User: A loop glutamate stands out in a site otherwise rich in lysine and arginine. It belongs to a bacterial exo-beta-D-glucosaminidase Ig-fold domain-containing protein, and the binder is an antibody Fv.

Target: MKHSRLKSSYKMKIANGRCLVDVVLKNTSRLIAFFNQLQFLNAEMQPVRPSFYTDNFFSLMPGEVKTVTIETAERNLAGGLILRIKGWNVETVTRKLK

Starting Fv: VH: QVQLQESGGGLVQPRGSLKLSCAASGFTFSSHNMNWVRQAPGKGLEWVARILNKEDNYATYYADSVRDRFTISRDDSQSMLYLQMNNLKTEDTGIYYCVRENNRDQLDYWGQGTTLTVSS VL: DIQLTQSPSSLAVSAGEKVTMNCKSSQNSLDSDDPSEPVAWYRQKPGQSPKLLIYWDDTRDSGVPDRFTGSGSGTDFTLTISSVQAEDLAVYYCKQRSESETFGGGTKLEIK

Here is the predicted structure of the unmutated complex.
Amino acid sequence: MKHSRLKSSYKMKIANGRCLVDVVLKNTSRLIAFFNQLQFLNAEMQPVRPSFYTDNFFSLMPGEVKTVTIETAERNLAGGLILRIKGWNVETVTRKLK
Amino acid sequence: QVQLQESGGGLVQPRGSLKLSCAASGFTFSSHNMNWVRQAPGKGLEWVARILNKEDNYATYYADSVRDRFTISRDDSQSMLYLQMNNLKTEDTGIYYCVRENNRDQLDYWGQGTTLTVSS
Amino acid sequence: DIQLTQSPSSLAVSAGEKVTMNCKSSQNSLDSDDPSEPVAWYRQKPGQSPKLLIYWDDTRDSGVPDRFTGSGSGTDFTLTISSVQAEDLAVYYCKQRSESETFGGGTKLEIK
């Protein structure tokens, strides 16, 4: 099965002890991108809990652009906050948020 | 101890074919994405191809310059990575590196390379 | 496709000096203010394979000395060596990943 990579960008805001991250995803392929998961991880690549997602485990049609907001405690930025994007037919991507 | 050992390079005429191999040891091969990166003599690095791990169903990606001519493949039971190269061109000349990818999407371990020369 | 332009193409410095080299990405962010993809830096000493130094813009790989510092914002990224040592003689490449992997053209560092 052919895989595609989602193109992504983000903006982070810190207010009231909370970290809010707006992640923009675009499916740049001609295939449906199935069951895409966004997840916050710490520097040890372990899930950051609690984290709140406006949507998750969604599919994207070819060319579709989607924004997901993820919220966690500001203290979780210490030591590094990692975003992982993973999908059934999409290459996994990790990046450090700053 | 992570090791990546490339082999199979040599001298080939234009439009010829050659298959490169890379033997991996010292890590769980089936859990890592693998890449080929090349370097023409006296030039910079050029990414060639990637094959994803078992979890990602061995999906493949290619640079535009090699798409439809090169095929990346792997054999997890033997911990081997391959690059089948067809319809070779003189611009394919260079050192070919077998490269491991880690769980942070980085090309974190590189073999010593094997040399391909395409000349008439 | 992304293009990475490295500058300078080469430079020579004395041991102990500070070196800054640049990588500029042609990448357009999905959001106009931030890059969508992180940058990594590789060192290739003469006759050797490349070695990962920095990833995620500013994170040092394990075992990389702290004199190596990565930074960047937007489409502009830098690698800084705070006090160059003789073993730092190498070509340095930046790299960015999108649908493919793109390397910059390299910066050759020589020690006077």

How does the antibody meet this site?

Reply: All structures and outcomes here are model predictions, not experimental results. Numbering is sequential along each chain, with H: for heavy, L: for light and no prefix for the target.

That glutamate, Glu91, pairs with H:Arg50 and L:Arg97. CDR-H3 and CDR-L2 lie along the strand from Val93 to Lys96, and acidic light-chain residues meet Arg5, Lys11, Lys96 and Lys98.

User: True or false: H:R104Y with L:D33T strengthens binding.

Reply: False; predicted binding is far weaker. In CDR-H3, H:Arg104 hydrogen-bonds to the Ala43 backbone, rests against Met45 and bonds through its own backbone to Thr94. In CDR-L1, L:Asp33 forms a salt bridge with Lys11. The mutant cannot be placed reliably, so its contacts are unknown and neither edit can be singled out. The starting design remains the incumbent, the best so far.

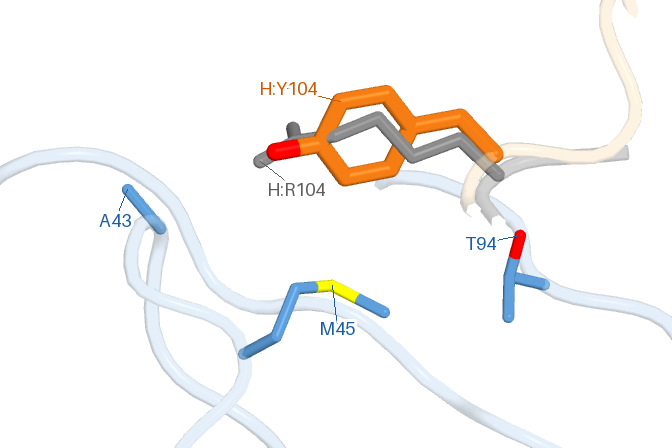
H:R104Y near Ala43, Met45 and Thr94, with the old side chain gray, the new one orange and target residues blue. In every panel, a dashed line is a polar contact in that particular model; the text goes by what most predictions agree on, which may be fewer bonds.

User: Is the H:D56Q mutant a stronger binder than the incumbent?

Reply: Yes, it is predicted to be stronger. In CDR-H2, H:Asp56 only grazes His3 and Thr92. Glutamine hydrogen-bonds to the side chain and backbone of Thr92, while its own backbone bonds to His3. Its extra reach and ability to donate hydrogen bonds probably help. Elsewhere, H:Asn103 settles against Met45 and L:Asp33 loses Lys11. This mutant becomes the incumbent.

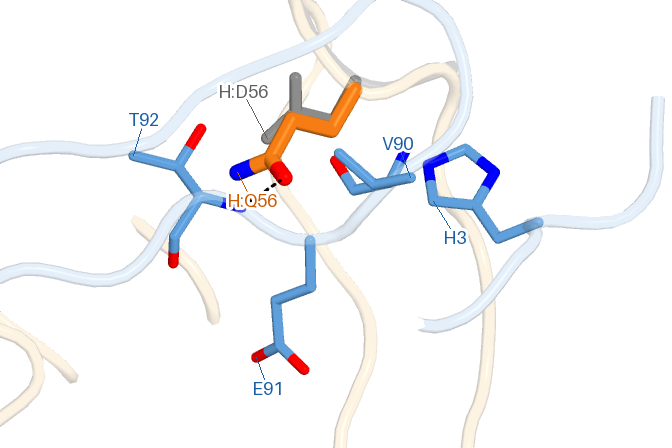
H:D56Q beside His3, Val90, Glu91 and Thr92.

User: Is H:L52F with L:D57T predicted to be the better binder?

Reply: No, it is predicted to be far worse. H:Leu52 in CDR-H2 lies against Glu91, and phenylalanine keeps that contact while adding His3. In CDR-L2, threonine gives up the salt bridge from L:Asp57 to Lys98 and finds no lasting partner. Contacts with Val93 and Arg95 also slip. The lost charge pair or the bulkier ring could be responsible, and neither edit is kept.

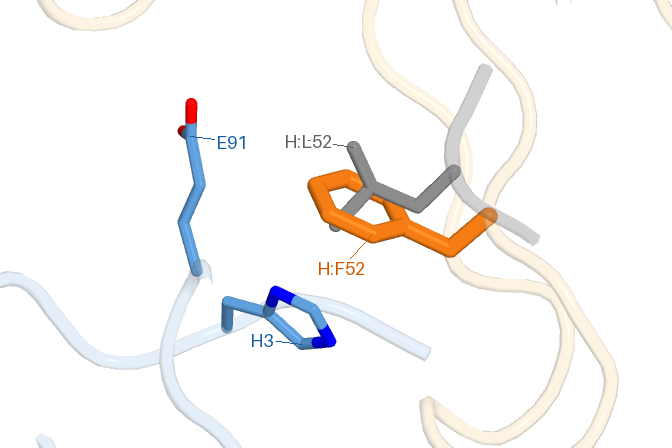
H:L52F beside His3 and Glu91.

User: Does L:P38A with L:E99L make a better or a worse binder?

Reply: A worse one, by prediction. L:Pro38 in CDR-L1 brushes Arg95, while alanine makes no consistent contact. Leucine still leans on Arg5 from CDR-L3, but cannot form the salt bridge that L:Glu99 does. That loss may matter, though removing proline could also loosen its loop. The incumbent stays.

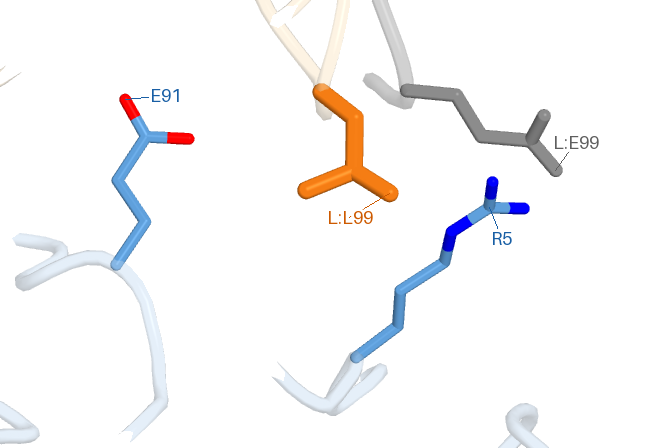
L:E99L near Arg5 and Glu91.

User: True or false: H:R104I strengthens binding.

Reply: False; computed binding is much weaker. Isoleucine keeps the Met45 contact but loses the hydrogen bonds to Ala43 and Thr94, and contacts with Thr92 and Val93 fall away too. Hydrophobic packing alone seems insufficient here: arginine offers both a long stem to lie against methionine and a polar tip to reach the backbone. Arginine stays.

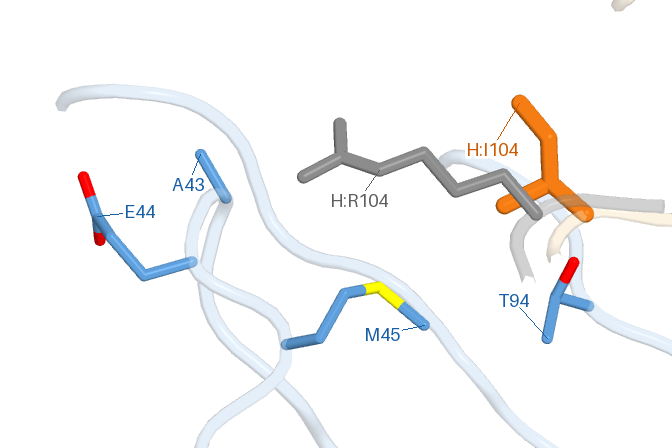
H:R104I with Ala43, Glu44, Met45 and Thr94.

User: Is the L:D31N mutant stronger than the incumbent?

Reply: No, the two are predicted to be about equivalent. This CDR-L1 aspartate pairs with Lys11 in the starting design but has no stable partner in the incumbent, and neither does asparagine. That may be why removing the charge matters little. The edit is dropped.

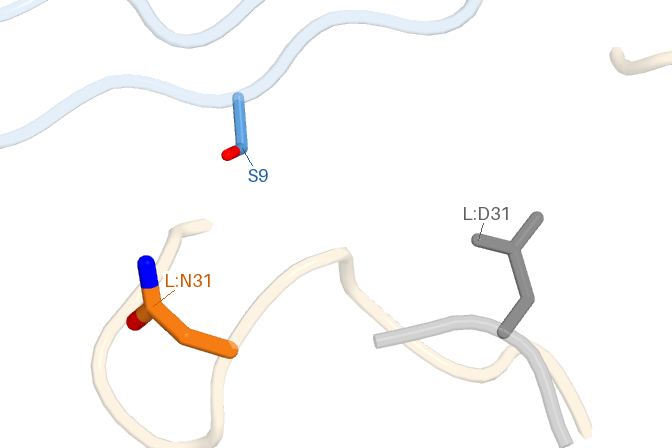
L:D31N near Ser9, with the old binder overlaid on the new pose.

User: Is H:N103I predicted to be the better binder?

Reply: No, it is predicted to be worse. Asparagine and isoleucine both touch Met45 from CDR-H3, while nearby H:Asp105 loses Val93 in the mutant. The branched side chain may disturb the loop, but the contacts give no firm explanation. Asparagine is retained.

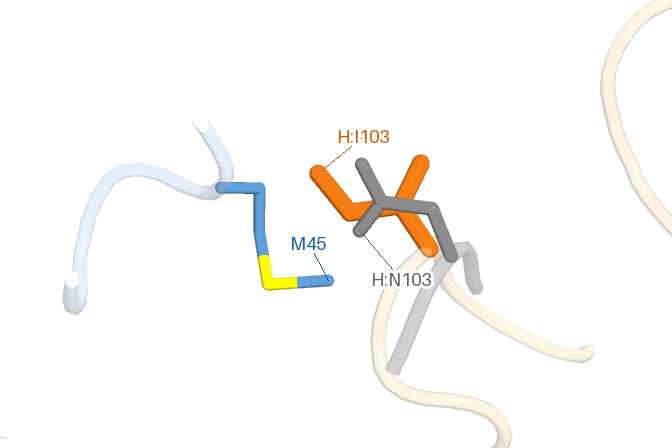
H:N103I beside Met45.

User: Does L:S98D leave the binder better or worse?

Reply: Better, according to the prediction. L:Ser98 in CDR-L3 has no persistent contact in the incumbent, whereas aspartate forms salt bridges with Arg5 and Lys7. A short acidic side chain appears well matched to these neighboring positive charges. This mutant is the new incumbent.

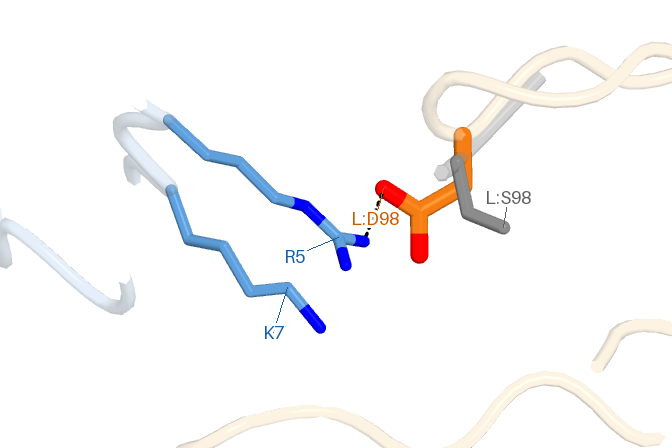
L:S98D with Arg5 and Lys7.

User: True or false: L:D98T strengthens binding.

Reply: False; modelled binding gets weaker. Threonine makes a backbone hydrogen bond to Arg5 but loses the salt bridges to Arg5 and Lys7. L:Glu37 picks up Arg5, apparently without making up the difference. Serine and threonine both trail aspartate, which suggests that the charge matters. Aspartate stays.

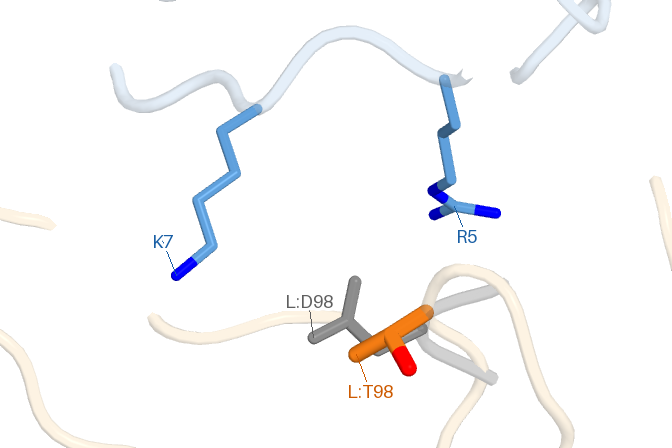
L:D98T with Arg5 and Lys7.

User: Is L:P35D together with L:D98T stronger than the incumbent?

Reply: No, it is expected to be weaker. L:Pro35 in CDR-L1 rests on Tyr10. Aspartate there touches Ser9 and Tyr10, hydrogen-bonds to the Tyr10 backbone and pairs with Arg95. Meanwhile, L:Thr98 only skims Arg5 and Glu91. The new contacts do not rescue L:D98T, though the effect of L:P35D alone is unknown. Both edits are discarded.

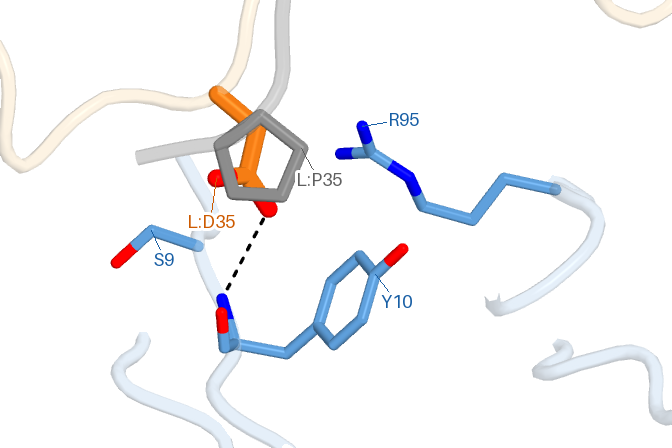
L:P35D with Ser9, Tyr10 and Arg95.

User: Is H:R104H with H:D105E predicted to be the better binder?

Reply: No, the prediction is worse. Histidine keeps Met45 but, like isoleucine, loses the bonds to Ala43 and Thr94. Next door, glutamate preserves the hydrogen bonds from H:Asp105 to Thr94 and extends its packing from Val93 to Thr92 and Thr94. Given the H:R104I result, losing arginine is the likelier cause, although the pair does not isolate it. The incumbent holds.

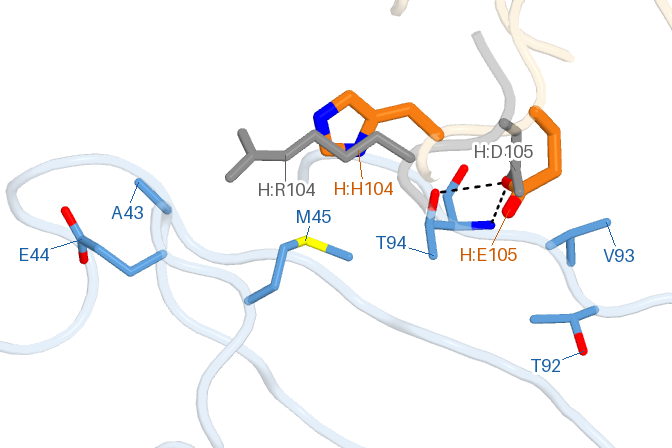
H:R104H and H:D105E with Ala43, Glu44, Met45, Thr92, Val93 and Thr94.

User: Does L:W56Q give a better or a worse binder?

Reply: A far worse one, as modelled. L:Trp56 in CDR-L2 covers Ile82, Arg95 and Lys96. Glutamine still touches the latter two and hydrogen-bonds to Lys96 and Lys98, but loses Ile82. L:Asp58 switches from Lys96 to Lys98, and H:Arg104 loses Met45 and Thr94. The broad ring probably seats the antibody on this strand in a way that polar contacts cannot replace. Tryptophan stays.

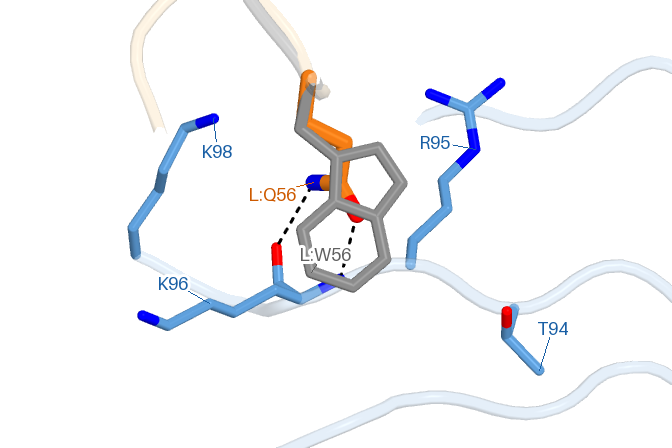
L:W56Q with Thr94, Arg95, Lys96 and Lys98, the old binder overlaid on the new pose.

User: True or false: H:N57H with H:D105Q strengthens binding.

Reply: True, predicted binding improves. H:Asn57 in CDR-H2 hardly reaches Met1 and Trp88, whereas histidine packs against both and His3, and hydrogen-bonds to Trp88. H:Gln105 keeps aspartate's bonds to Thr94 and spreads along Thr92, Val93 and Thr94, while L:Trp56 regains Thr94. Either edit could supply the gain, and both pass into the new incumbent.

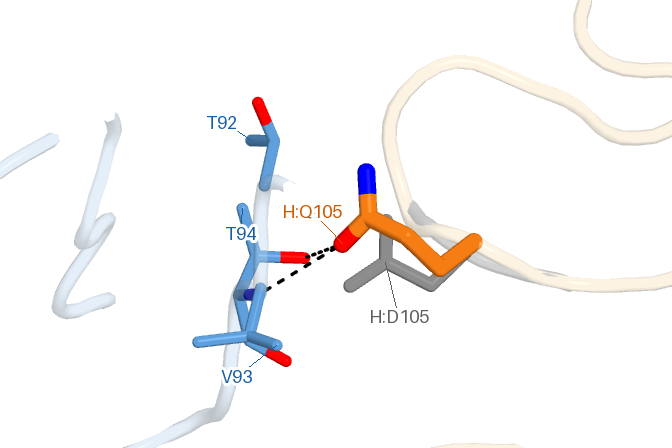
H:D105Q along Thr92, Val93 and Thr94.

User: Is the L:S36N mutant stronger than the incumbent?

Reply: No, it is computed to be roughly equivalent. This CDR-L1 position hydrogen-bonds to Arg95 through its backbone, which serine and asparagine both do. The side chain probably contributes little, and serine is kept.

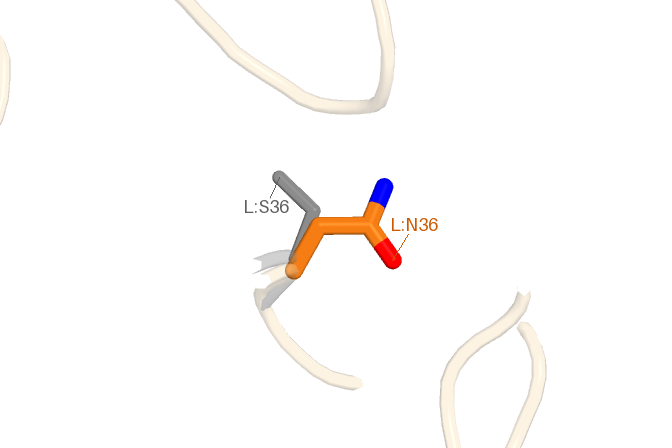
L:S36N, with no target residue close enough to be drawn.

User: Is H:H57E predicted to be the better binder?

Reply: No, it is predicted to be comparable. Glutamate gives up histidine's packing and its bonds to Trp88, and instead hydrogen-bonds to the Met1 backbone. H:Gln56 gains a bond to the Val90 backbone. Either these changes compensate or histidine's contacts matter less than they appear to. That hints at a role for H:D105Q in the earlier gain without establishing it. Histidine stays.

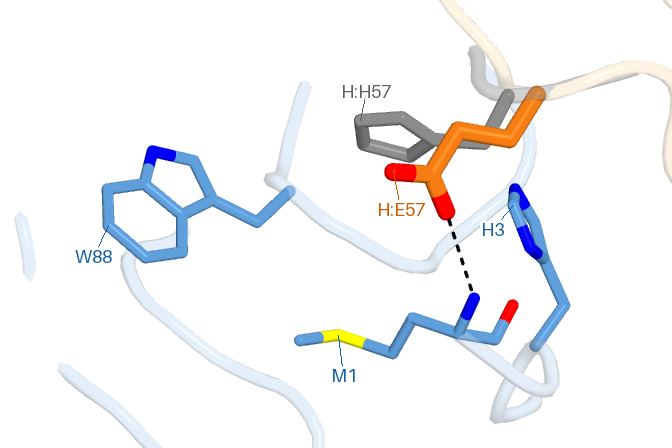
H:H57E with Met1, His3 and Trp88.

User: Which design is best overall?

Reply: The one carrying H:D56Q, H:N57H, H:D105Q and L:S98D. It is predicted to bind far better than the starting design, with a confidently modelled interface.

Final Fv: VH: QVQLQESGGGLVQPRGSLKLSCAASGFTFSSHNMNWVRQAPGKGLEWVARILNKEQHYATYYADSVRDRFTISRDDSQSMLYLQMNNLKTEDTGIYYCVRENNRQQLDYWGQGTTLTVSS VL: DIQLTQSPSSLAVSAGEKVTMNCKSSQNSLDSDDPSEPVAWYRQKPGQSPKLLIYWDDTRDSGVPDRFTGSGSGTDFTLTISSVQAEDLAVYYCKQRDESETFGGGTKLEIK

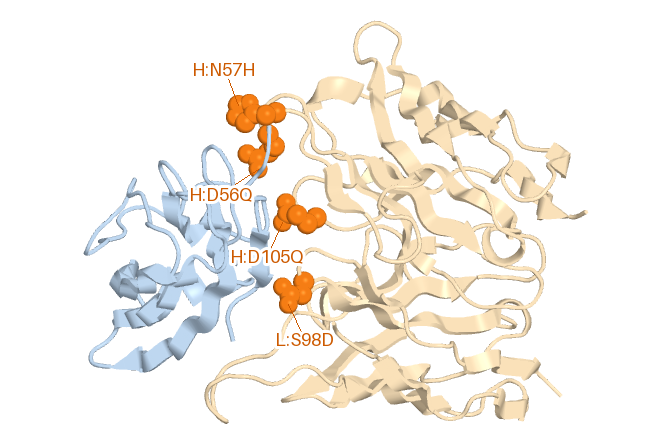
The final complex, with the target pale blue, the binder pale orange and side chains that differ from the start as orange spheres.

User: What does this target want from a binder?

Reply: The predictions favor a firm hold on the stretch from Thr92 to Lys96. That means the large aromatic L:Trp56 over Ile82, Arg95 and Lys96, and the long, hydrogen-bonding H:Arg104 spanning Ala43, Met45 and Thr94. They also favor glutamine at H:56 to reach Thr92, and an acid at L:98 to meet Arg5 and Lys7.

H:Gln105 along the strand and H:His57 by Trp88 are favored as a pair, though glutamate does about as well at H:57. The best design also keeps arginines beside Glu91 and acids facing Lys86, Lys96 and Lys98, none tested alone. L:31 and L:36 tolerate asparagine.

The predictions argue against replacing H:Arg104 or L:Trp56, putting isoleucine at H:103 or neutralizing L:Asp98. Mutants that remove the acid at L:57 or L:99 also fare worse, though each carries a second edit.